Side chains at the interface of a minibinder and a hydrogenase maturation protease

The binder covers a surface of helices and loops on the hydrogenase maturation protease from a Candidatus Bathyarchaeota archaeon. Aromatic side chains lie there alongside a stretch of glycine and proline and a scattering of lysines and arginines. The binder itself is a helical miniprotein of 93 residues. All structures and binding changes described here are computed predictions, not measurements.

Target sequence: MRSKKRLLILGPSFRRRKDDGLLPALERYDGIFFRIARKYLGNTKDVDVLVMVDDLTLVEGTAPLAYNAPKGNEWGKQEFSEEMIEKAKAKNEKFLREKLKNRKYLEVFLAMGKQYAQALPDLKQFNVKVVFPTYGGPGPKAQALKKWLSEG

Starting binder sequence: MSAKELMAFMMEYYNTDLDDKELEEFMKAMDGSDEEMAEIAKNIKKTVDLDENEKRVVDLAIDAAEEEDLELFDDLFLIVFKFLKKKGINLVN

Modelled complex:
């Protein structure tokens, strides 16, 4: 019997829990996509979670993170340098090759702004369908994530 | 005060920790395109009596919508949602 697996990749958010000590990455960040993920992941058994952290590198959703103040999301005036993006992309490609060595995903949902997606390798090389809602405001994108999680 | 410091202050001041009902209301209120959300913010600026910090948050939200920074825009409009709710104003979209 074939098991369908899906991968959710969340970008970092400005809103963060300030709890002392370590929290899982999925709990440390507290933006709208993270709240939807935490609320609706319990309704599914086939979704694994990655989180892109502030240096644009991927960690497991369960990876323990300390609090740090938000950065890289300064109002309209900050762009990630090409060097930073390419360095993160190379690291993320290695991470994804290792993770996908033992797991096959049919779909990947990107819950992030376009600026963070630049730090991902071309996901088509992994033979996955990519869901990346690229238009509409924050409401439609949040609803797309909710729907995707709920229909699994 | 920097934009980041203002956002952190306003998030705490207006208690932007949404319960499940508020989360659903917020998603419905933000059910517009980036252009529609920018127009909502501009209309709020014209029609609602805002203090200095609230005006600054609305200006930042307009800029975020125009720059298509969705995570920043989400956080800014969460603040807007909460202070409008405190003023008894429902978002139209």
């Amino acid at each position: 019997m074939r098991s369908k697996k899906r991968l959710l990749i969340l970008g970092p958010s400005f809103r963060r829990r300030k709890d002392d000590g370590l929290l899982p990455a999925l709990e440390r960040y507290d933006g709208i996509f993270f709240r939807i993920a935490r609320k609706y992941l319990g309704n599914t058994k086939d979704v694994d979670v990655l989180v892109m952290v502030d240096d644009l590198t991927l960690v497991e959703g369960t990876a323990p993170l300390a609090y740090n103040a938000p950065k890289g999301n300064e109002w309209g005036k900050q762009e990630f340098s090409e060097e930073m993006i390419e360095k993160a992309k190379a690291k993320n490609e290695k991470f994804l090759r290792e993770k996908l060595k033992n797991r096959k995903y049919l779909e990947v949902f990107l819950a992030m702004g376009k600026q963070y997606a630049q730090a991902l390798p071309d996901l088509k090389q992994f033979n996955v369908k990519v869901v990346f809602p690229t238009y509409g405001g924050p409401g439609p994108k949040a609803q797309a994530l909710k729907k995707w999680l709920s229909e699994g | 005060m920097s934009a980041k410091e203002l956002m952190a202050f306003m998030m705490e001041y207006y208690n932007t920790d949404l319960d499940d009902k508020e989360l659903e209301e917020f998603m419905k209120a933000m059910d517009g395109s980036d252009e529609e959300m920018a127009e909502i913010a501009k209309n709020i600026k014209k029609t609602v009596d805002l203090d200095e910090n609230e005006k600054r948050v609305v200006d930042l939200a307009i800029d975020a919508a125009e720059e298509e920074d969705l995570e920043l825009f989400d956080d800014l409009f969460l603040i807007v949602f909460k202070f409008l709710k405190k003023k008894g104003i429902n978002l139209v979209n």

Each mutant is made from the incumbent, the best design so far, and compared with it. Replacements are always in the binder.

1. Does D34->F with E71->D improve or worsen binding? Prediction: It improves it, and this mutant becomes the incumbent. In binder helix 3, D34 only grazes target G136 and G137, whereas F34 rests against G137 and P138. In helix 5, the shorter D71 keeps the contact with target Y116 and adds a hydrogen bond to the backbone of target G113. Glycine and proline plausibly offer a good seat for an aromatic ring, though either replacement could account for the gain.

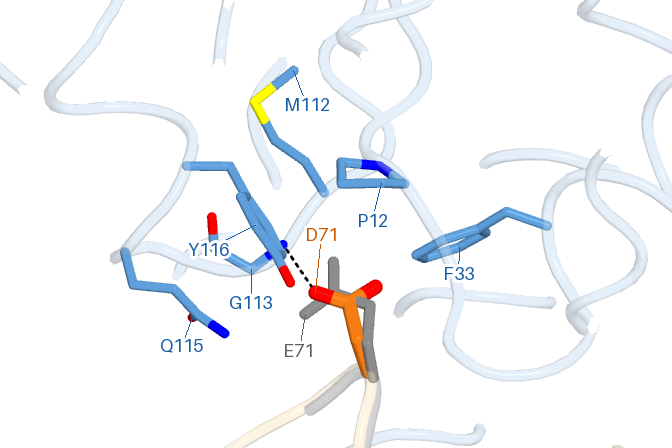
E71->D, with the old side chain in gray, the new one in orange and target residues, including G113 and Y116, in blue. Only one of the repeated predictions is pictured each time, with dashes for its possible hydrogen bonds; the text counts only contacts that most of the models share.

2. Would the M7->A mutant be preferred over the incumbent? Prediction: No, the two bind about equally, and M7 stays. This helix 1 methionine lies against target F14, which alanine scarcely reaches. The contact may contribute little, or new contacts between binder D75 and target R15 may make up for it.

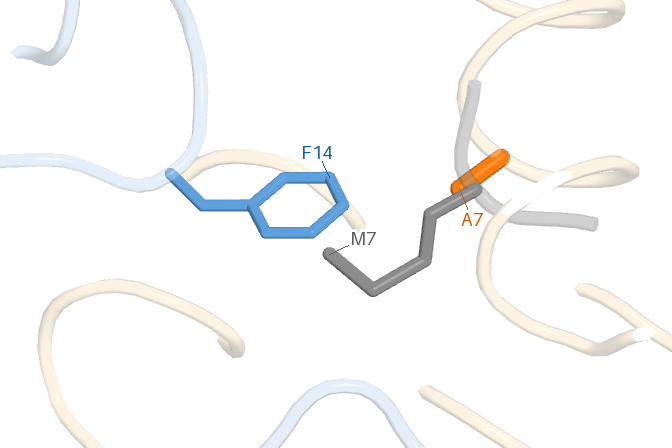
M7->A beside target F14.

3. With M27->V, would the binder hold the target more firmly? Prediction: No, about as firmly as before, so the incumbent stands. From helix 2, M27 touches target I36, A142 and Q143. Valine gives up I36 but keeps the others, which suggests that a smaller nonpolar side chain is enough here.

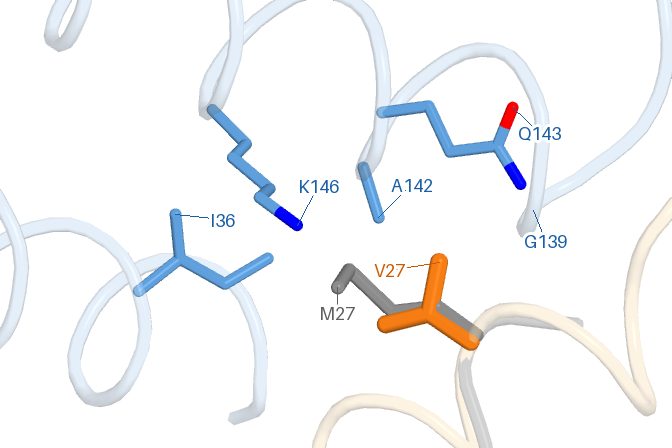
M27->V among target I36, A142 and Q143.

4. Does the E24->Y mutant gain or lose affinity? Prediction: It loses affinity and is set aside. E24, in helix 2, forms a hydrogen bond with target Y40 and a salt bridge with target K146. The uncharged tyrosine finds no lasting contact, so the loss of these polar partnerships is the likely cause.

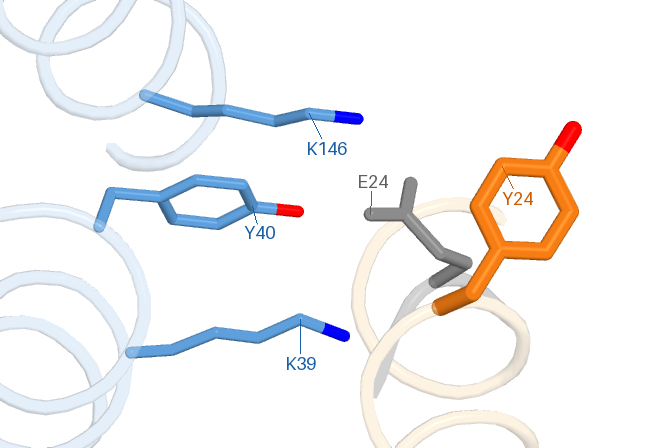
E24->Y near target K39, Y40 and K146.

5. After D71->W and D74->I, does binding go down? Prediction: Yes, it falls sharply, and neither replacement is kept. In the incumbent's helix 5, D71 engages target Y116 and the G113 backbone, while D74 lies against target I32. The mutant cannot be placed reliably on the target, so its contacts are unknown. Crowding by tryptophan or the loss of polar groups may be responsible, but the two replacements cannot be separated.

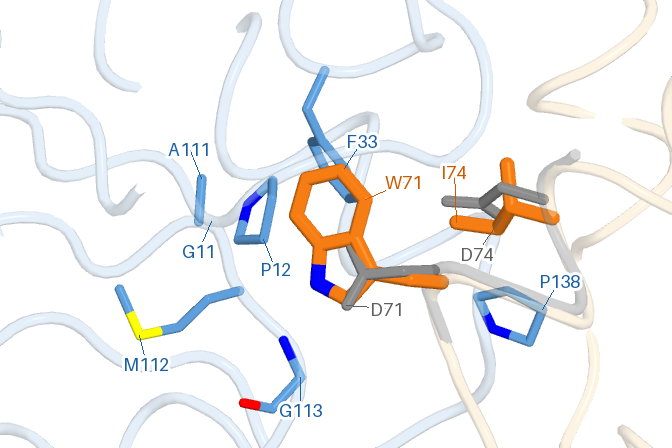
D71->W and D74->I, with target residues including F33, G113 and P138.

6. Would you expect M27->R with L70->I to help the binder engage? Prediction: No, it should hinder engagement, and the incumbent remains. M27 meets target I36, A142 and Q143, and L70 in helix 5 nestles among target F33, G113, P138 and K141. No dependable bound structure emerges for the mutant. A charge at the largely nonpolar first site could be costly, as could altered branching at the second.

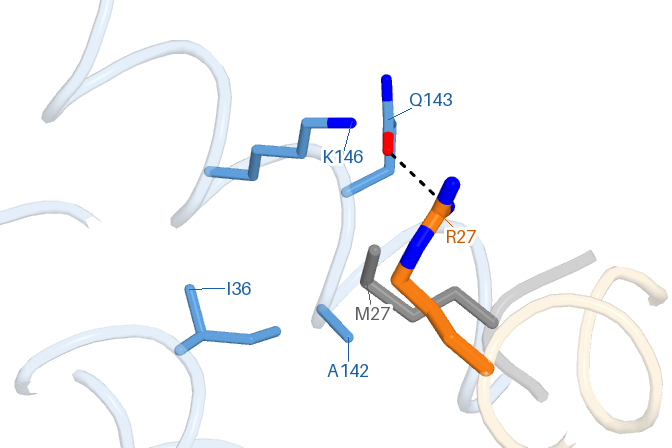
M27->R with target I36, A142, Q143 and K146.

7. Does M30->V improve or worsen binding? Prediction: Neither; it looks neutral, and M30 is retained. At this helix 2 position, both residues touch target P138 and G139 and form a backbone-to-backbone hydrogen bond with G139. That bond uses no side-chain atoms, which may explain the tolerance.

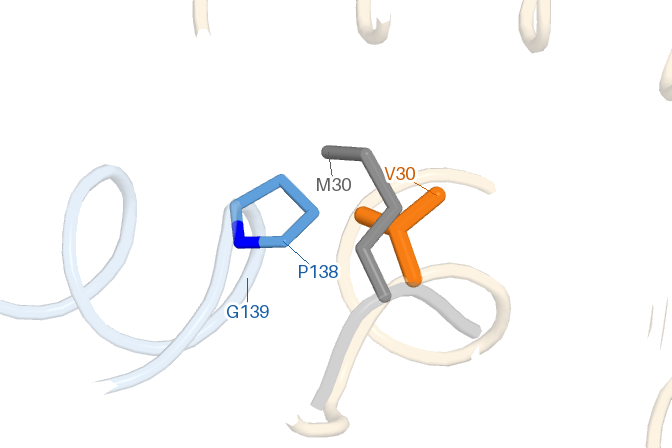
M30->V next to target P138 and G139.

8. Would a mutant carrying K4->A and F34->D be preferred over the incumbent? Prediction: No, the incumbent binds far better and stays. K4, in helix 1, leans on target F14 and hydrogen-bonds to the backbone of target P70, while F34 covers target G137 and P138. How the mutant would sit is uncertain. Losing the ring is a plausible cause, consistent with mutant 1, but position 34 changes alongside another position both times.

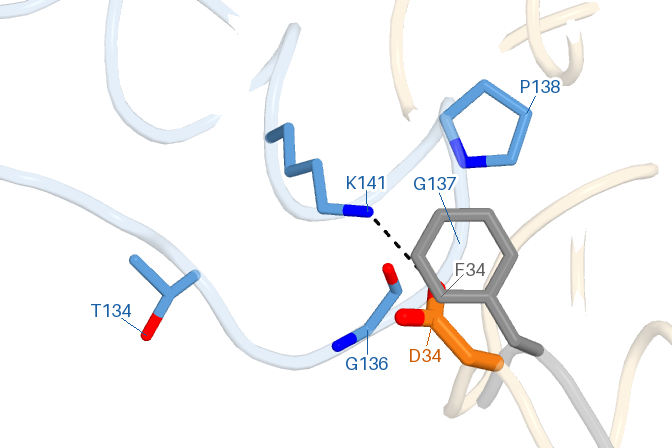
F34->D near target G136, G137 and P138.

9. With K28->Y, would the binder hold on more firmly? Prediction: No, less firmly, so K28 stays. This helix 2 lysine has no stable contact with the target, and tyrosine merely brushes target Q143. The contacts do not explain the decline.

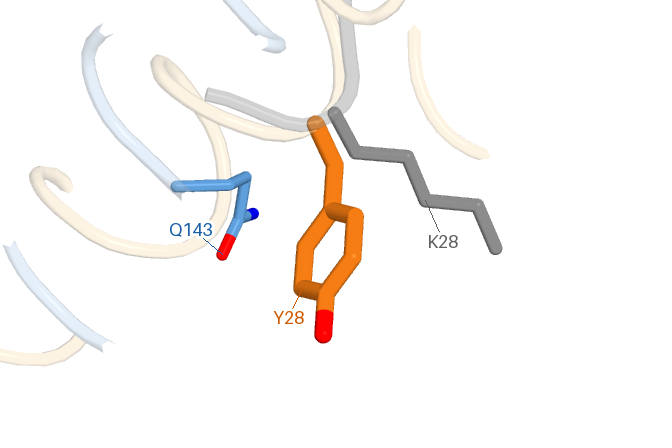
K28->Y beside target Q143.

10. Does the mutant with Y14->P and D63->K gain or lose affinity? Prediction: It gains affinity and becomes the incumbent. In helix 4, D63 has no persistent partner, but K63 lies against target W75. Lysine's long, positively charged side chain generally suits a tryptophan ring better than aspartate does. Binder position 14, in a loop, makes no lasting contact as either residue, although proline could reshape the backbone: nearby, binder M10 gains a backbone hydrogen bond to target R15 as binder T16 loses its bond to that arginine. Either replacement may contribute.

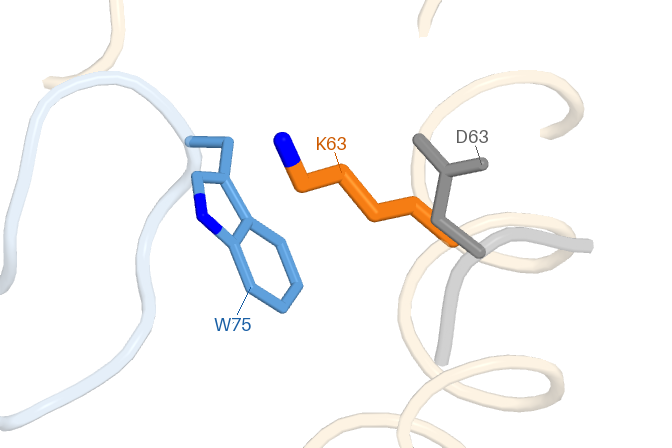
D63->K beside target W75.

11. After M27->H and L78->E, does binding go down? Prediction: Yes, by a large margin, and the mutant is dropped. In the incumbent, M27 rests on target A142 and Q143, and L78 in helix 5 only skims target R15 and R35. Glutamate might seem a good match for those arginines, yet the mutant has no trustworthy placement. As in mutant 6, a polar residue at position 27 accompanies a loss, with a second replacement clouding the cause.

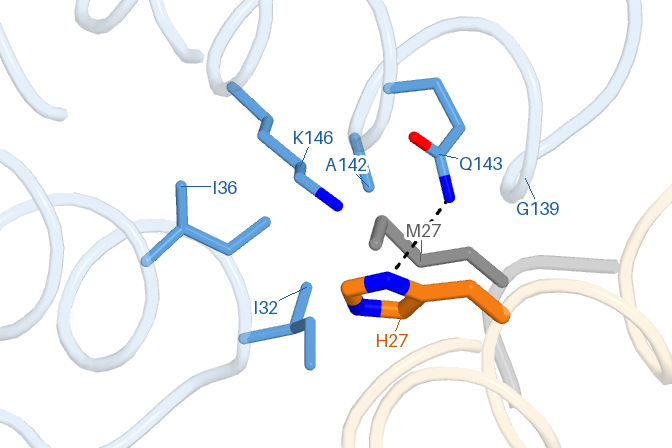
M27->H among target residues including I36, A142 and Q143.

12. Would you expect D74->E to help the binder engage? Prediction: Yes, it should help, and it is carried forward. Both acids touch target I32 from helix 5, but glutamate also hydrogen-bonds to the I32 backbone, and binder D75 gains a salt bridge with target R15. Aspartate forms a similar backbone bond in mutants 4 and 9, so the extra methylene may offer a more comfortable reach to a partner already within range.

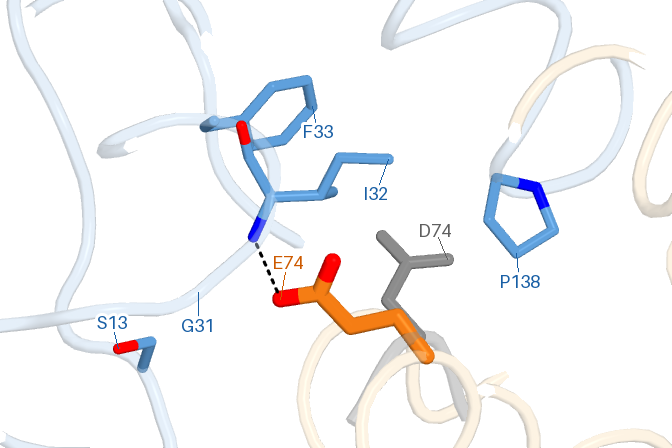
D74->E with target residues including G31, I32 and P138.

13. Does K63->L with A64->M improve or worsen binding? Prediction: It improves it, giving a new incumbent. Leucine preserves the contact that lysine makes with target W75. Next along helix 4, A64 hardly reaches that tryptophan, whereas M64 settles against target K77. More nonpolar surface facing the ring and the lysine's hydrocarbon stem is a reasonable explanation, though each replacement's share is unknown.

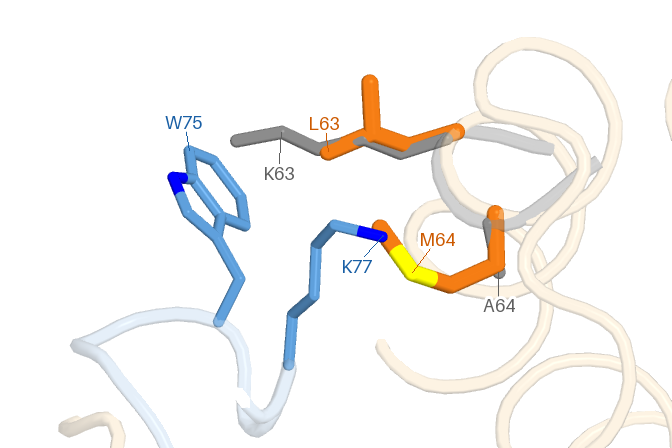
K63->L and A64->M with target W75 and K77.

14. Would a mutant carrying L63->D and M64->A be preferred over the incumbent? Prediction: No, the incumbent binds much better and is kept. Binder L63 and M64 lie against target W75 and K77 respectively, and neither short replacement holds a steady contact. The salt bridge from binder D69 to target K77 also disappears. Together with mutants 10 and 13, this suggests that helix 4 needs side chains able to cover this target loop.

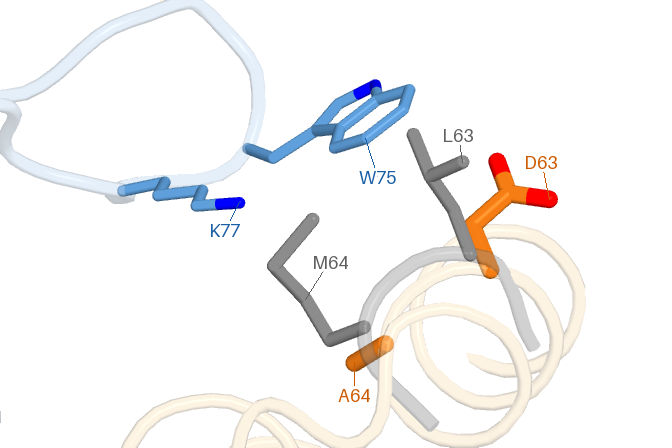
L63->D and M64->A with target W75 and K77.

15. With L63->K and D75->F, would the binder hold on more firmly? Prediction: No, about as firmly as before, and the incumbent is unchanged. Lysine again contacts target W75, as leucine does. In helix 5, F75 touches target F14 and R15 just as D75 does, but cannot form the salt bridge with R15. Both replacements may be tolerated, or their effects may cancel.

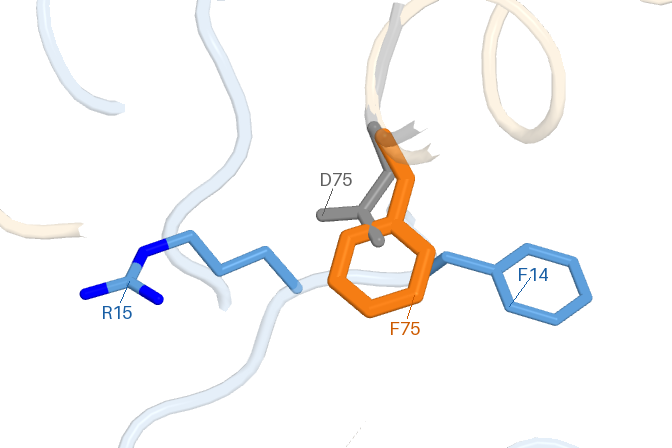
D75->F beside target F14 and R15.

The best design overall is mutant 13, which is predicted to bind far better than the starting binder. It carries Y14->P, D34->F, D63->L, A64->M, E71->D and D74->E.

Final binder sequence: MSAKELMAFMMEYPNTDLDDKELEEFMKAMDGSFEEMAEIAKNIKKTVDLDENEKRVVDLAILMAEEEDLDLFEDLFLIVFKFLKKKGINLVN

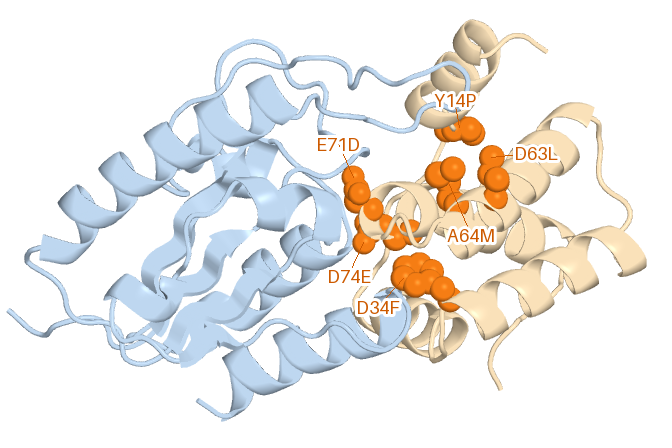
The final complex, with the target in pale blue, the binder in pale orange and the side chains that differ from the start as orange spheres.

What does this target want from a binder? The predictions favor substantial side chains over two patches: an aromatic ring at binder position 34 against target G136 to P138, and leucine and methionine at binder positions 63 and 64 against target W75 and K77. Lysine also appears workable at 63. These preferences all rest on paired replacements. Binder positions 27 and 30 accept either methionine or valine, position 7 tolerates alanine, and binder L70 stays seated among target F33, G113, P138 and K141.

Among polar residues, the predictions favor glutamate at binder position 24, facing target Y40 and K146, and at 74, reaching the backbone of target I32; each is supported by a single replacement. The favored design also has aspartate at binder position 71, beside target Y116. Tyrosine at 24 or 28 is best avoided, as is aspartate at 63 combined with alanine at 64. The predictions also discourage aspartate at 34, arginine or histidine at 27, and large nonpolar residues at 71 and 74 together, although none of these replacements is tested alone.